A binder at this site had to cover small hydrophobic side chains on neighbouring helices while accommodating the charged and polar residues around them. The target was a bacterial GYD domain-containing protein, and the binder was a nanobody. All structures and binding effects here were computed rather than measured, and could be mistaken.

Target sequence: MPTYCMLINFTDQGIRTIRDGGKRIDAGRELAKSLGLTLDKLDLCMGPYDVLVHMTAPNDEAVAKFVLALASRGNVRTTTMKTFSEQEYRKMLAELPPA

Starting nanobody: ELQLVESGGGLVQAGGSLTVSCAASGRLSSNDAVGWSRQAPGKERELVAGIVGGVWINYADTVKGRFTISRDNAKNTLYLQMNSLKPEDTAMYYCAAIKFDDDGGFDLYWGQGTQVTVSG

Predicted structure:
């Protein structure tokens, strides 16, 4: 199944109500499941982004639906990247034509 | 606060059919996400079916083609029609809702569950 990484920044609205953050995480996981996604790992970050999420999803459309449903609430802005595992990356390297 | 009450569980023979219902007390809108999850003994709770925004419907692969989720907004009730039941479908079935608040938050609610047991 394809994997994705989502980088999240809180909006002004999102940070002002951060005390609800744990409930938002729980609801976000169930929202993701309802769209066919799994949130594999979620970390609070220091630096230019506030939260890092690793996701598994069946396709890009499921991720887009999750992003729209989540971001339309106005608490976060997201940057989403499709990822390939080290194994997948090494396989691609092995398939490269000779220099 | 929103309360969810499941009903309609019971004992059914393999190959049979059963409908479970979830009555909501309080407001549910078309924007809210609703769904069914299940938990068998010793297993983690898993999504069975969900409706997001009234239009995006998703089923677990294990139930696709056999189960149908539906929602009656006038009765404030969510349904799960289960056909071609298998012993592996034996579980406590939970109704869930995510209410999207006007201030951009959202809250998760769970029912207490209804037992479905498939014999044979």
């Amino acid at each position: 199944m394809p994997t994705y990484c989502m980088l999240i920044n809180f909006t002004d609205q999102g940070i002002r109500t951060i005390r609800d953050g744990g409930k938002r995480i729980d609801a976000g996981r169930e929202l993701a499941k309802s769209l066919g996604l799994t949130l594999d790992k979620l970390d609070l970050c220091m630096g230019p982004y506030d939260v890092l999420v690793h996701m598994t999803a069946p396709n890009d459309e499921a991720v887009a639906k999750f992003v729209l449903a989540l971001a339309s609430r106005g608490n976060v802005r997201t940057t989403t990247m499709k990822t390939f595992s080290e194994q997948e990356y090494r396989k691609m390297l092995a398939e490269l034509p000779p220099a | 606060e929103l309360q969810l009450v499941e009903s309609g569980g019971g004992l059914v023979q393999a190959g049979g059919s059963l409908t479970v219902s979830c009555a909501a007390s309080g407001r549910l809108s078309s924007n809210d996400a609703v769904g069914w999850s299940r938990q068998a003994p010793g297993k983690e709770r898993e999504l069975v079916a969900g409706i997001v925004g009234g239009v995006w419907i998703n089923y677990a692969d294990t139930v696709k083609g056999r189960f149908t989720i539906s929602r009656d907004n006038a009765k404030n009730t969510l349904y799960l029609q289960m056909n071609s039941l298998k012993p592996e479908d034996t579980a406590m079935y939970y109704c869930a809702a995510i209410k999207f608040d006007d201030d951009g938050g959202f809250d998760l609610y769970w029912g207490q569950g209804t037992q479905v047991t498939v014999s044979g």

Residues are numbered sequentially along each chain, without an antibody numbering scheme. Every swap was made in the binder, and each variant came from the parent, the best design up to that point.

Introduced into the starting parent, V52Q produced a large loss in predicted binding. Val52, in the binder's CDR2 loop, had rested against the target's Leu31, Ser34 and Leu35, and the variant could not be placed reliably on the target. A longer side chain ending in an amide was probably a poor match for those leucines.

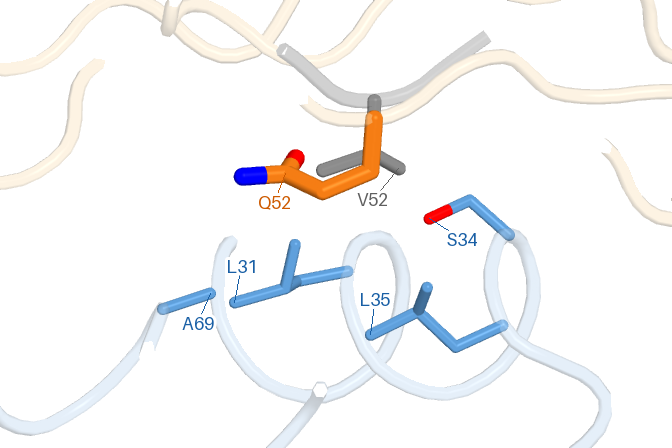
V52Q beside target Leu31, Ser34, Leu35 and Ala69, with the old side chain gray, the new one orange and target residues blue. Throughout, dashed lines are the polar contacts of just the one model drawn; the description keeps to bonds found in a majority of the models.

With W56F, the binder's modelled hold loosened sharply. Trp56 in CDR2 had lain against the target's Leu35 and Lys65, and with phenylalanine no convincing complex emerged. The swap kept an aromatic ring, so tryptophan's larger surface or its polar ring nitrogen may have mattered.

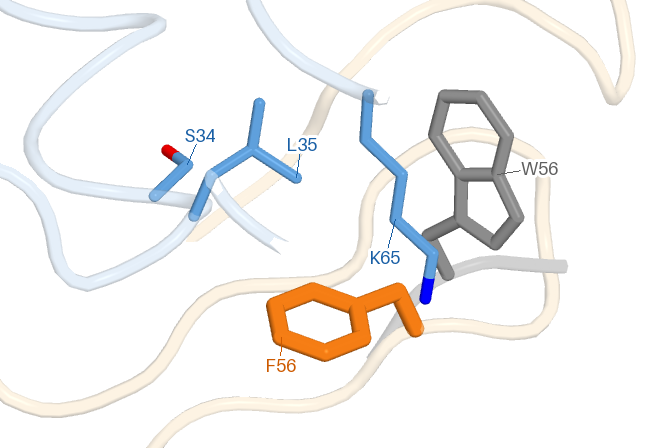
W56F beside target Ser34, Leu35 and Lys65.

Predicted binding went down with W56Y/D103G. The binder's Tyr56 kept contact with target Leu35 but lost Lys65, while Gly103 in CDR3 preserved the backbone hydrogen bond to target Gln13, which needed no side chain. Binder Asn58 gained a hydrogen bond to the backbone of target Lys33, and target Leu31 exchanged its contact with binder Val52 for one with Phe106. Reduced packing at position 56 was a plausible cause, though the swaps were not separated.

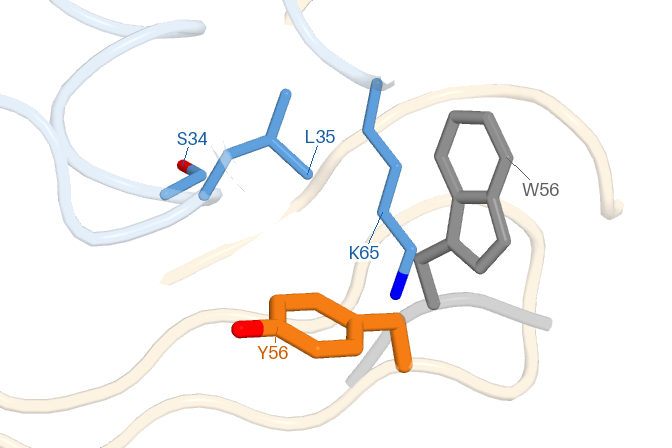
W56Y beside target Ser34, Leu35 and Lys65.

Given I98P, computed binding dropped steeply. Ile98 in CDR3 had covered the target's Ala27, Glu30 and Leu31, and the variant's position on the target was uncertain. Proline has less reach and restricts the backbone, either of which could have disturbed that fit.

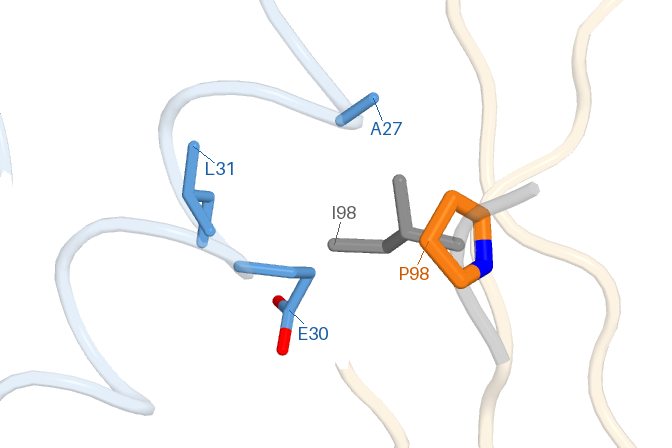
I98P laid onto the parent's pose, beside target Ala27, Glu30 and Leu31.

The CDR3 pair F100L/D101N produced essentially no net change in predicted binding. Binder Phe100 had touched target Leu31 and Arg73, whereas leucine reached only Arg73. The backbone hydrogen bond from position 101 to that arginine disappeared, and binder Trp56 picked up target Leu68. The lost contacts were apparently dispensable or offset, and the parent was kept.

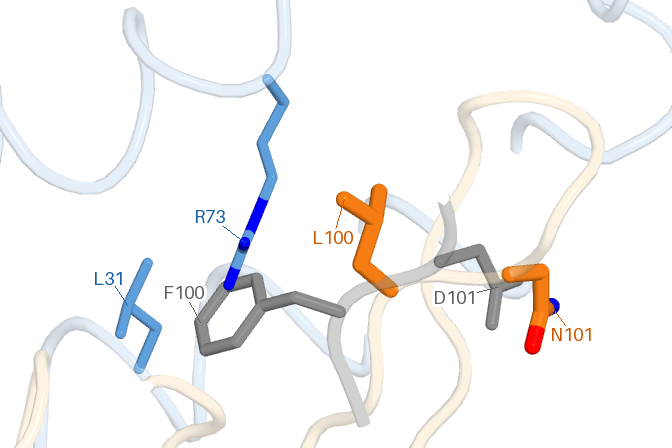
F100L/D101N beside target Leu31 and Arg73.

With W56Y/F106Q, the predicted hold loosened. The binder's Phe106, in CDR3, had sat among target Ala27, Gly28, Leu70 and Arg73. Glutamine kept only Ala27 of these, adding packing against target Arg24 and a hydrogen bond to its backbone. Binder Tyr56 again missed target Lys65, and binder Asn58 again bonded to the backbone of target Lys33. The new polar contacts seemingly did not repay the lost packing.

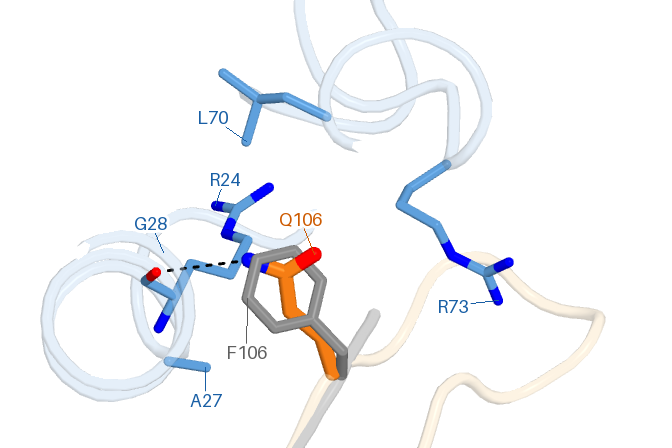
F106Q among target Arg24, Ala27, Gly28, Leu70 and Arg73.

What happened to modelled binding with V52S was that it went down. Serine hydrogen-bonded to target Ser34 and still touched Leu35, but gave up Leu31, and the backbone bond from binder Asp101 to target Arg73 was lost. Together with the glutamine result, this suggested that position 52 needed a nonpolar surface more than a hydrogen bond.

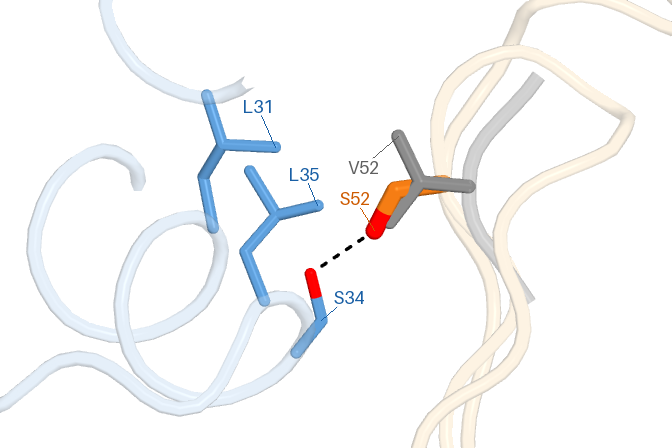
V52S beside target Leu31, Ser34 and Leu35.

Given F100D/G105Y, expected binding stayed about level. Binder Asp100 lost target Leu31 but formed a salt bridge with Arg73. In the same loop, Gly105 had only grazed target Arg73 and Asn75, whereas tyrosine lay against target Thr17, Asp20 and Arg24, hydrogen-bonding to Asp20 and the Thr17 backbone. Binder Phe106 also gained target Leu31, but the backbone bonds from binder Asp101 and Asp103 to target Arg73 and Gln13 vanished. Gains and losses may have cancelled, and neither swap was kept.

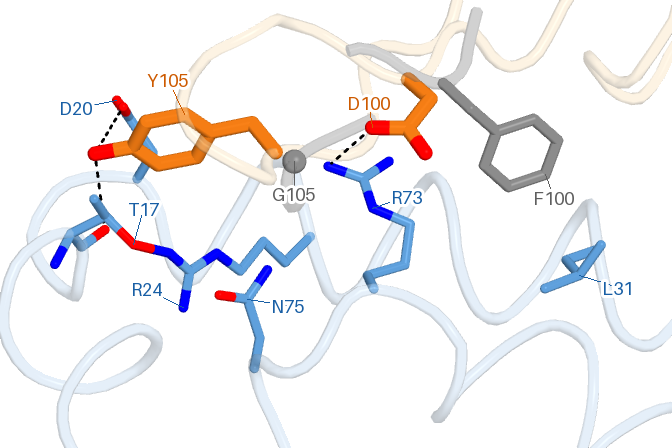
F100D/G105Y with target Thr17, Asp20, Arg24, Leu31, Arg73 and Asn75.

Introduced into the parent, D101E/L108Y produced a large predicted loss. In CDR3, Asp101 had made its backbone bond to target Arg73, and Leu108 had leaned on target Asp26, Ala27 and Glu30. Both swaps added bulk and might have crowded the loop, but without a trustworthy model of the complex neither could be singled out.

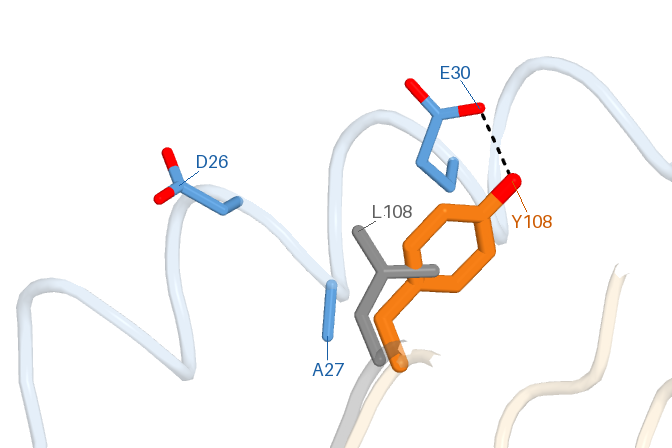
L108Y beside target Asp26, Ala27 and Glu30.

With W56F/F100L, the computed hold loosened greatly, and no dependable binding arrangement was found. The swaps altered the binder rings that had met target Leu35 and Lys65, and Leu31 and Arg73, respectively. Since W56F alone had been similarly damaging and F100L had been tolerated in another pair, losing tryptophan was the likelier cause.

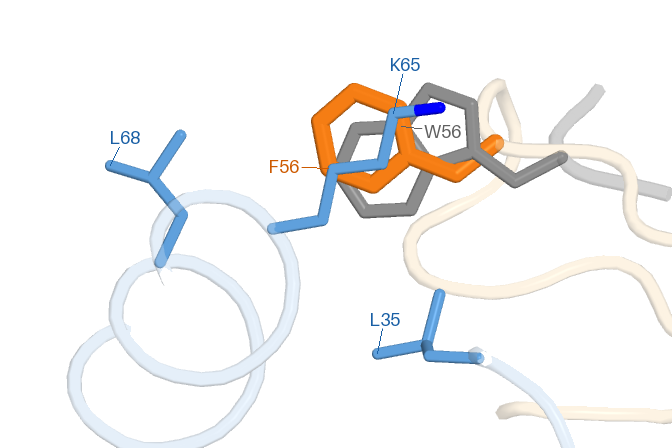
W56F beside target Leu35, Lys65 and Leu68.

Predicted binding went far down with W56M/F106K. The binder lost the ring against target Leu35 and Lys65 and the ring between target Ala27 and Leu70, and its placement became unreliable. Lysine may also have brought an unwelcome positive charge near target Arg73, though its effect was not isolated.

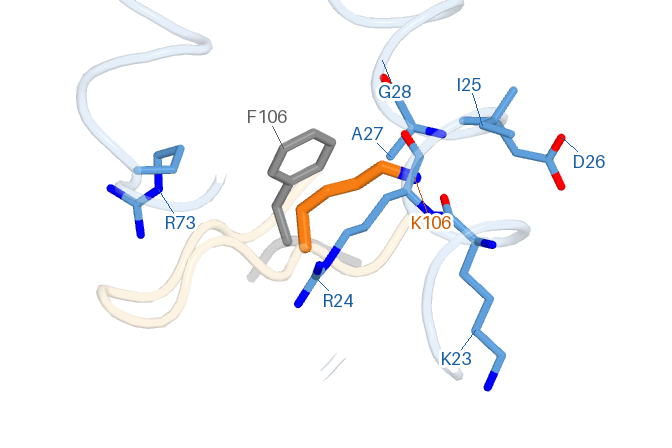
F106K laid onto the parent's pose, beside target Lys23 through Gly28 and Arg73.

Given I98Y, modelled binding dropped sharply, leaving no well-defined complex to inspect. The space that binder Ile98 had occupied against target Ala27, Glu30 and Leu31 probably could not accept a long, flat ring with a polar tip.

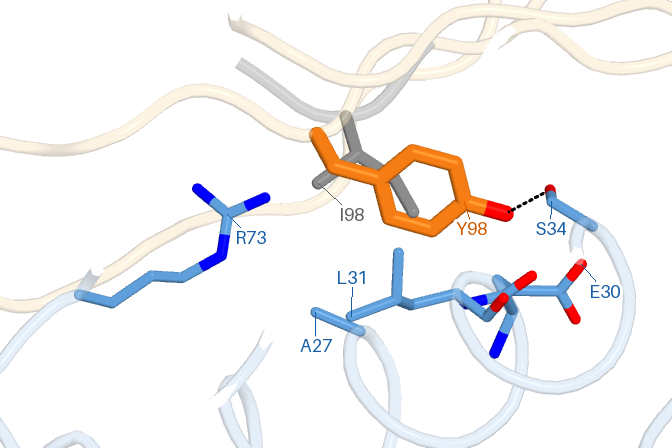
I98Y beside target Ala27, Glu30, Leu31, Ser34 and Arg73.

Introduced into the parent, G53M/D107N produced a gain in predicted binding. Neither original residue had touched the target consistently. Now Met53 in CDR2 reached target Ala69, while Asn107 in CDR3 brushed target Lys23 and Ala27. Binder Trp56 and Phe106 gained target Leu68 and Leu31, respectively, although binder Asp101 lost its bond to target Arg73. Added hydrophobic contact could have helped, as could removing a negative charge. This variant became the parent.

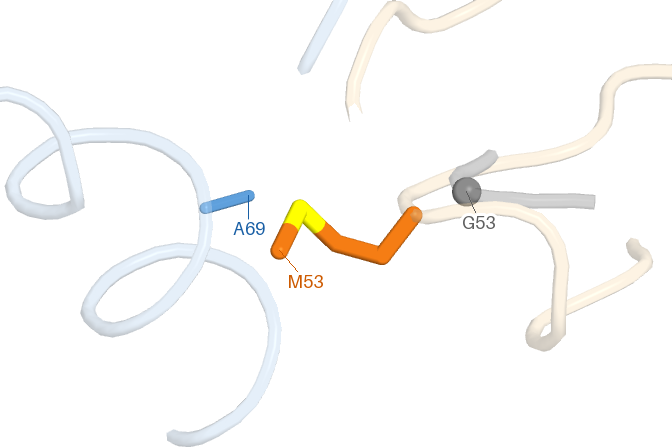
G53M beside target Ala69.

With W56F/N58T, the modelled hold loosened greatly. Binder Phe56 retained target Leu35 and Lys65 but fell short of Leu68. In the same loop, Asn58 had merely skimmed target Lys33 through Gly36, whereas threonine settled against Ser34 and hydrogen-bonded to its backbone. That added contact apparently could not rescue a swap at position 56 that had already fared badly alone.

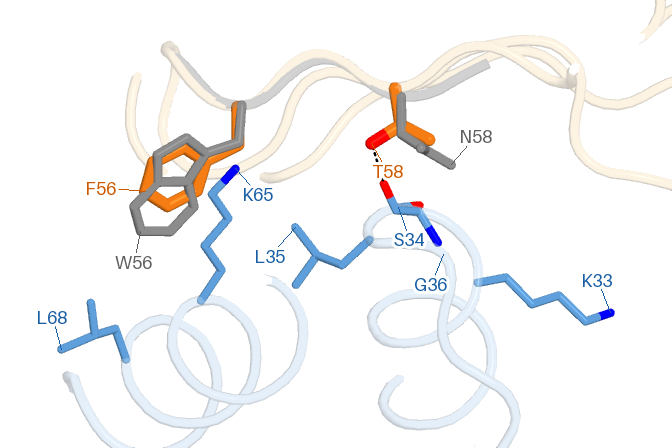
W56F/N58T with target Lys33 through Gly36, Lys65 and Leu68.

Predicted binding went up with A33P/G50A. In CDR1, Pro33 turned alanine's glancing contact with target Leu31 into real packing. In CDR2, Ala50 met target Ser34, where glycine had made no lasting contact. Binder Val52 lost target Leu31 and binder Leu108 lost target Asp26, but the small additions probably filled gaps along the helix. Their separate contributions were unknown, and both passed into the new parent.

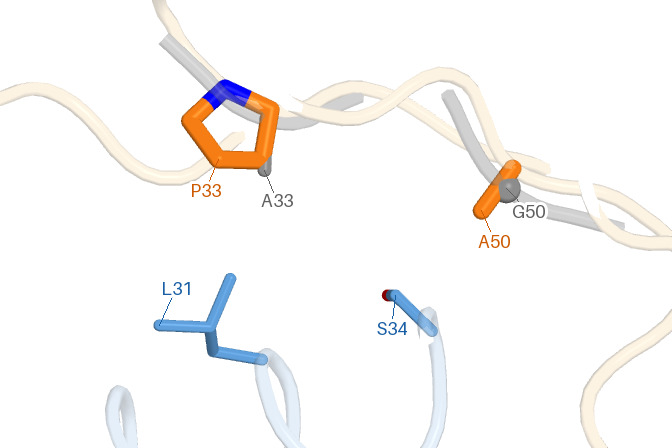
A33P/G50A beside target Leu31 and Ser34.

Given I98Y in this new parent, computed binding dropped steeply. Tyrosine touched target Glu30 and hydrogen-bonded to its backbone, but abandoned isoleucine's contacts with Ala27 and Leu31. Binder Trp56 also came away from target Leu35, suggesting that an oversized residue here disturbed packing elsewhere.

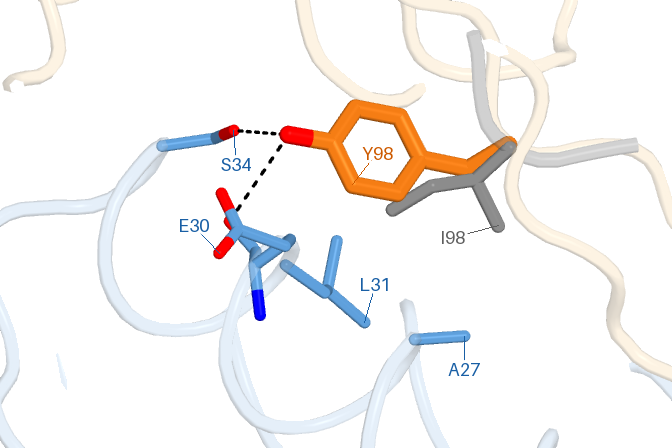
I98Y beside target Ala27, Glu30, Leu31 and Ser34.

The pair N58V/F100E produced a large loss in expected binding. In this parent, binder Asn58 rested on target Ser34 and hydrogen-bonded to its backbone, whereas valine only grazed Ser34 and Leu35. Binder Glu100 kept phenylalanine's contact with target Arg73 and added a salt bridge, yet binder Val52 and Trp56 lost target Ser34 and Leu35, respectively. The new charge pair seemingly could not compensate for a poorly seated CDR2.

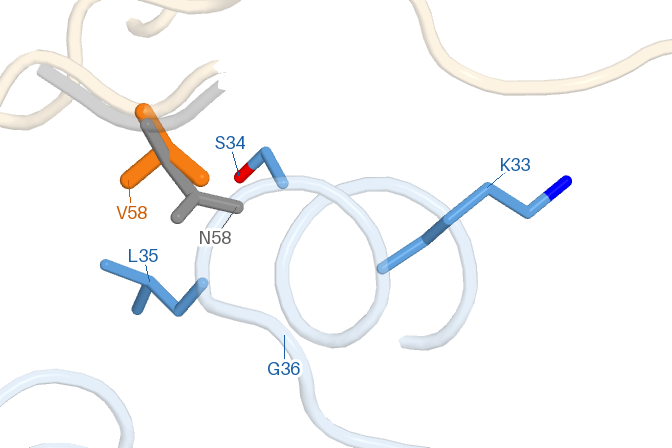
N58V beside target Lys33, Ser34, Leu35 and Gly36.

With M53L, the predicted hold was practically unchanged. Leucine touched target Ala69 as methionine had, suggesting that either hydrophobic side chain could serve at this CDR2 position. The parent kept Met53.

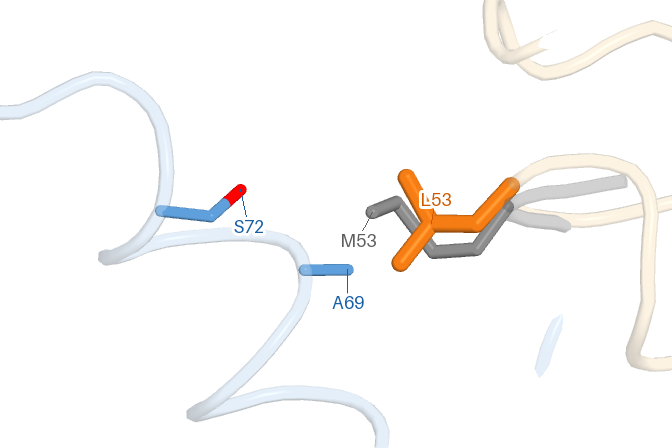
M53L beside target Ala69 and Ser72.

What happened to modelled binding with F106M was that it went up. In this parent, binder Phe106 packed against only target Ala27 and Leu70. Methionine kept both and added Arg73, and binder Asp103 regained its backbone bond to target Gln13. A flexible, nonpolar chain may have let CDR3 settle better than the rigid ring had. The swap was kept.

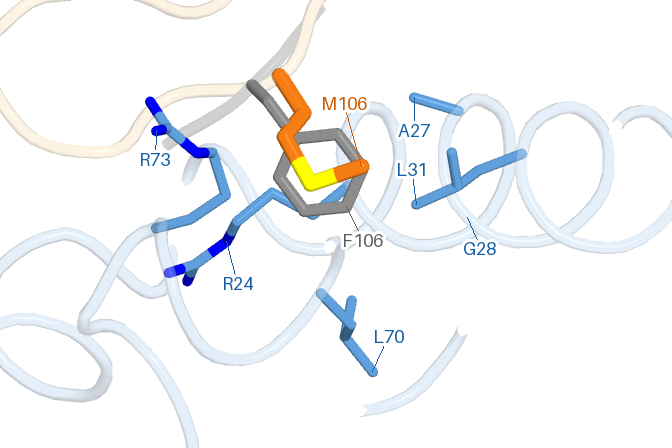
F106M among target Arg24, Ala27, Gly28, Leu31, Leu70 and Arg73.

The best design overall carried A33P/G50A/G53M/F106M/D107N. It was predicted to bind far better than the starting nanobody, with a confidently modelled interface.

Final sequence: ELQLVESGGGLVQAGGSLTVSCAASGRLSSNDPVGWSRQAPGKERELVAAIVMGVWINYADTVKGRFTISRDNAKNTLYLQMNSLKPEDTAMYYCAAIKFDDDGGMNLYWGQGTQVTVSG

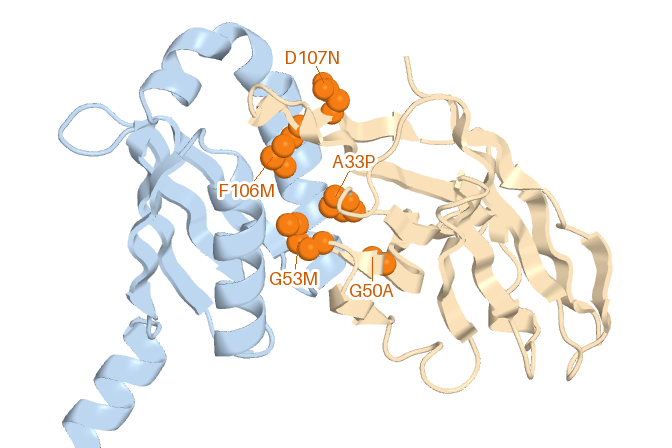
The whole final complex, with the target pale blue, the binder pale orange and side chains that differ from the start as orange spheres.

The predictions favored close, largely nonpolar packing against the target's helices. On the binder, that meant a compact Val52 against target Ser34 and Leu35, a broad Trp56 across target Leu35, Lys65 and Leu68, and a branched Ile98 against target Ala27, Glu30 and Leu31. Flexible methionine suited binder position 106, between target Ala27, Leu70 and Arg73. Small additions from the binder's Pro33 and Ala50 were favored as a pair, as was methionine or leucine at 53 together with Asn107. A hydrogen-bonding side chain at binder position 58 appeared worth keeping, while position 100 was more permissive.

The predictions disfavored polar side chains at binder position 52, proline or tyrosine at 98, and every variant that replaced Trp56. New hydrogen bonds and salt bridges brought no predicted gain in the variants that gave up hydrophobic packing to make them.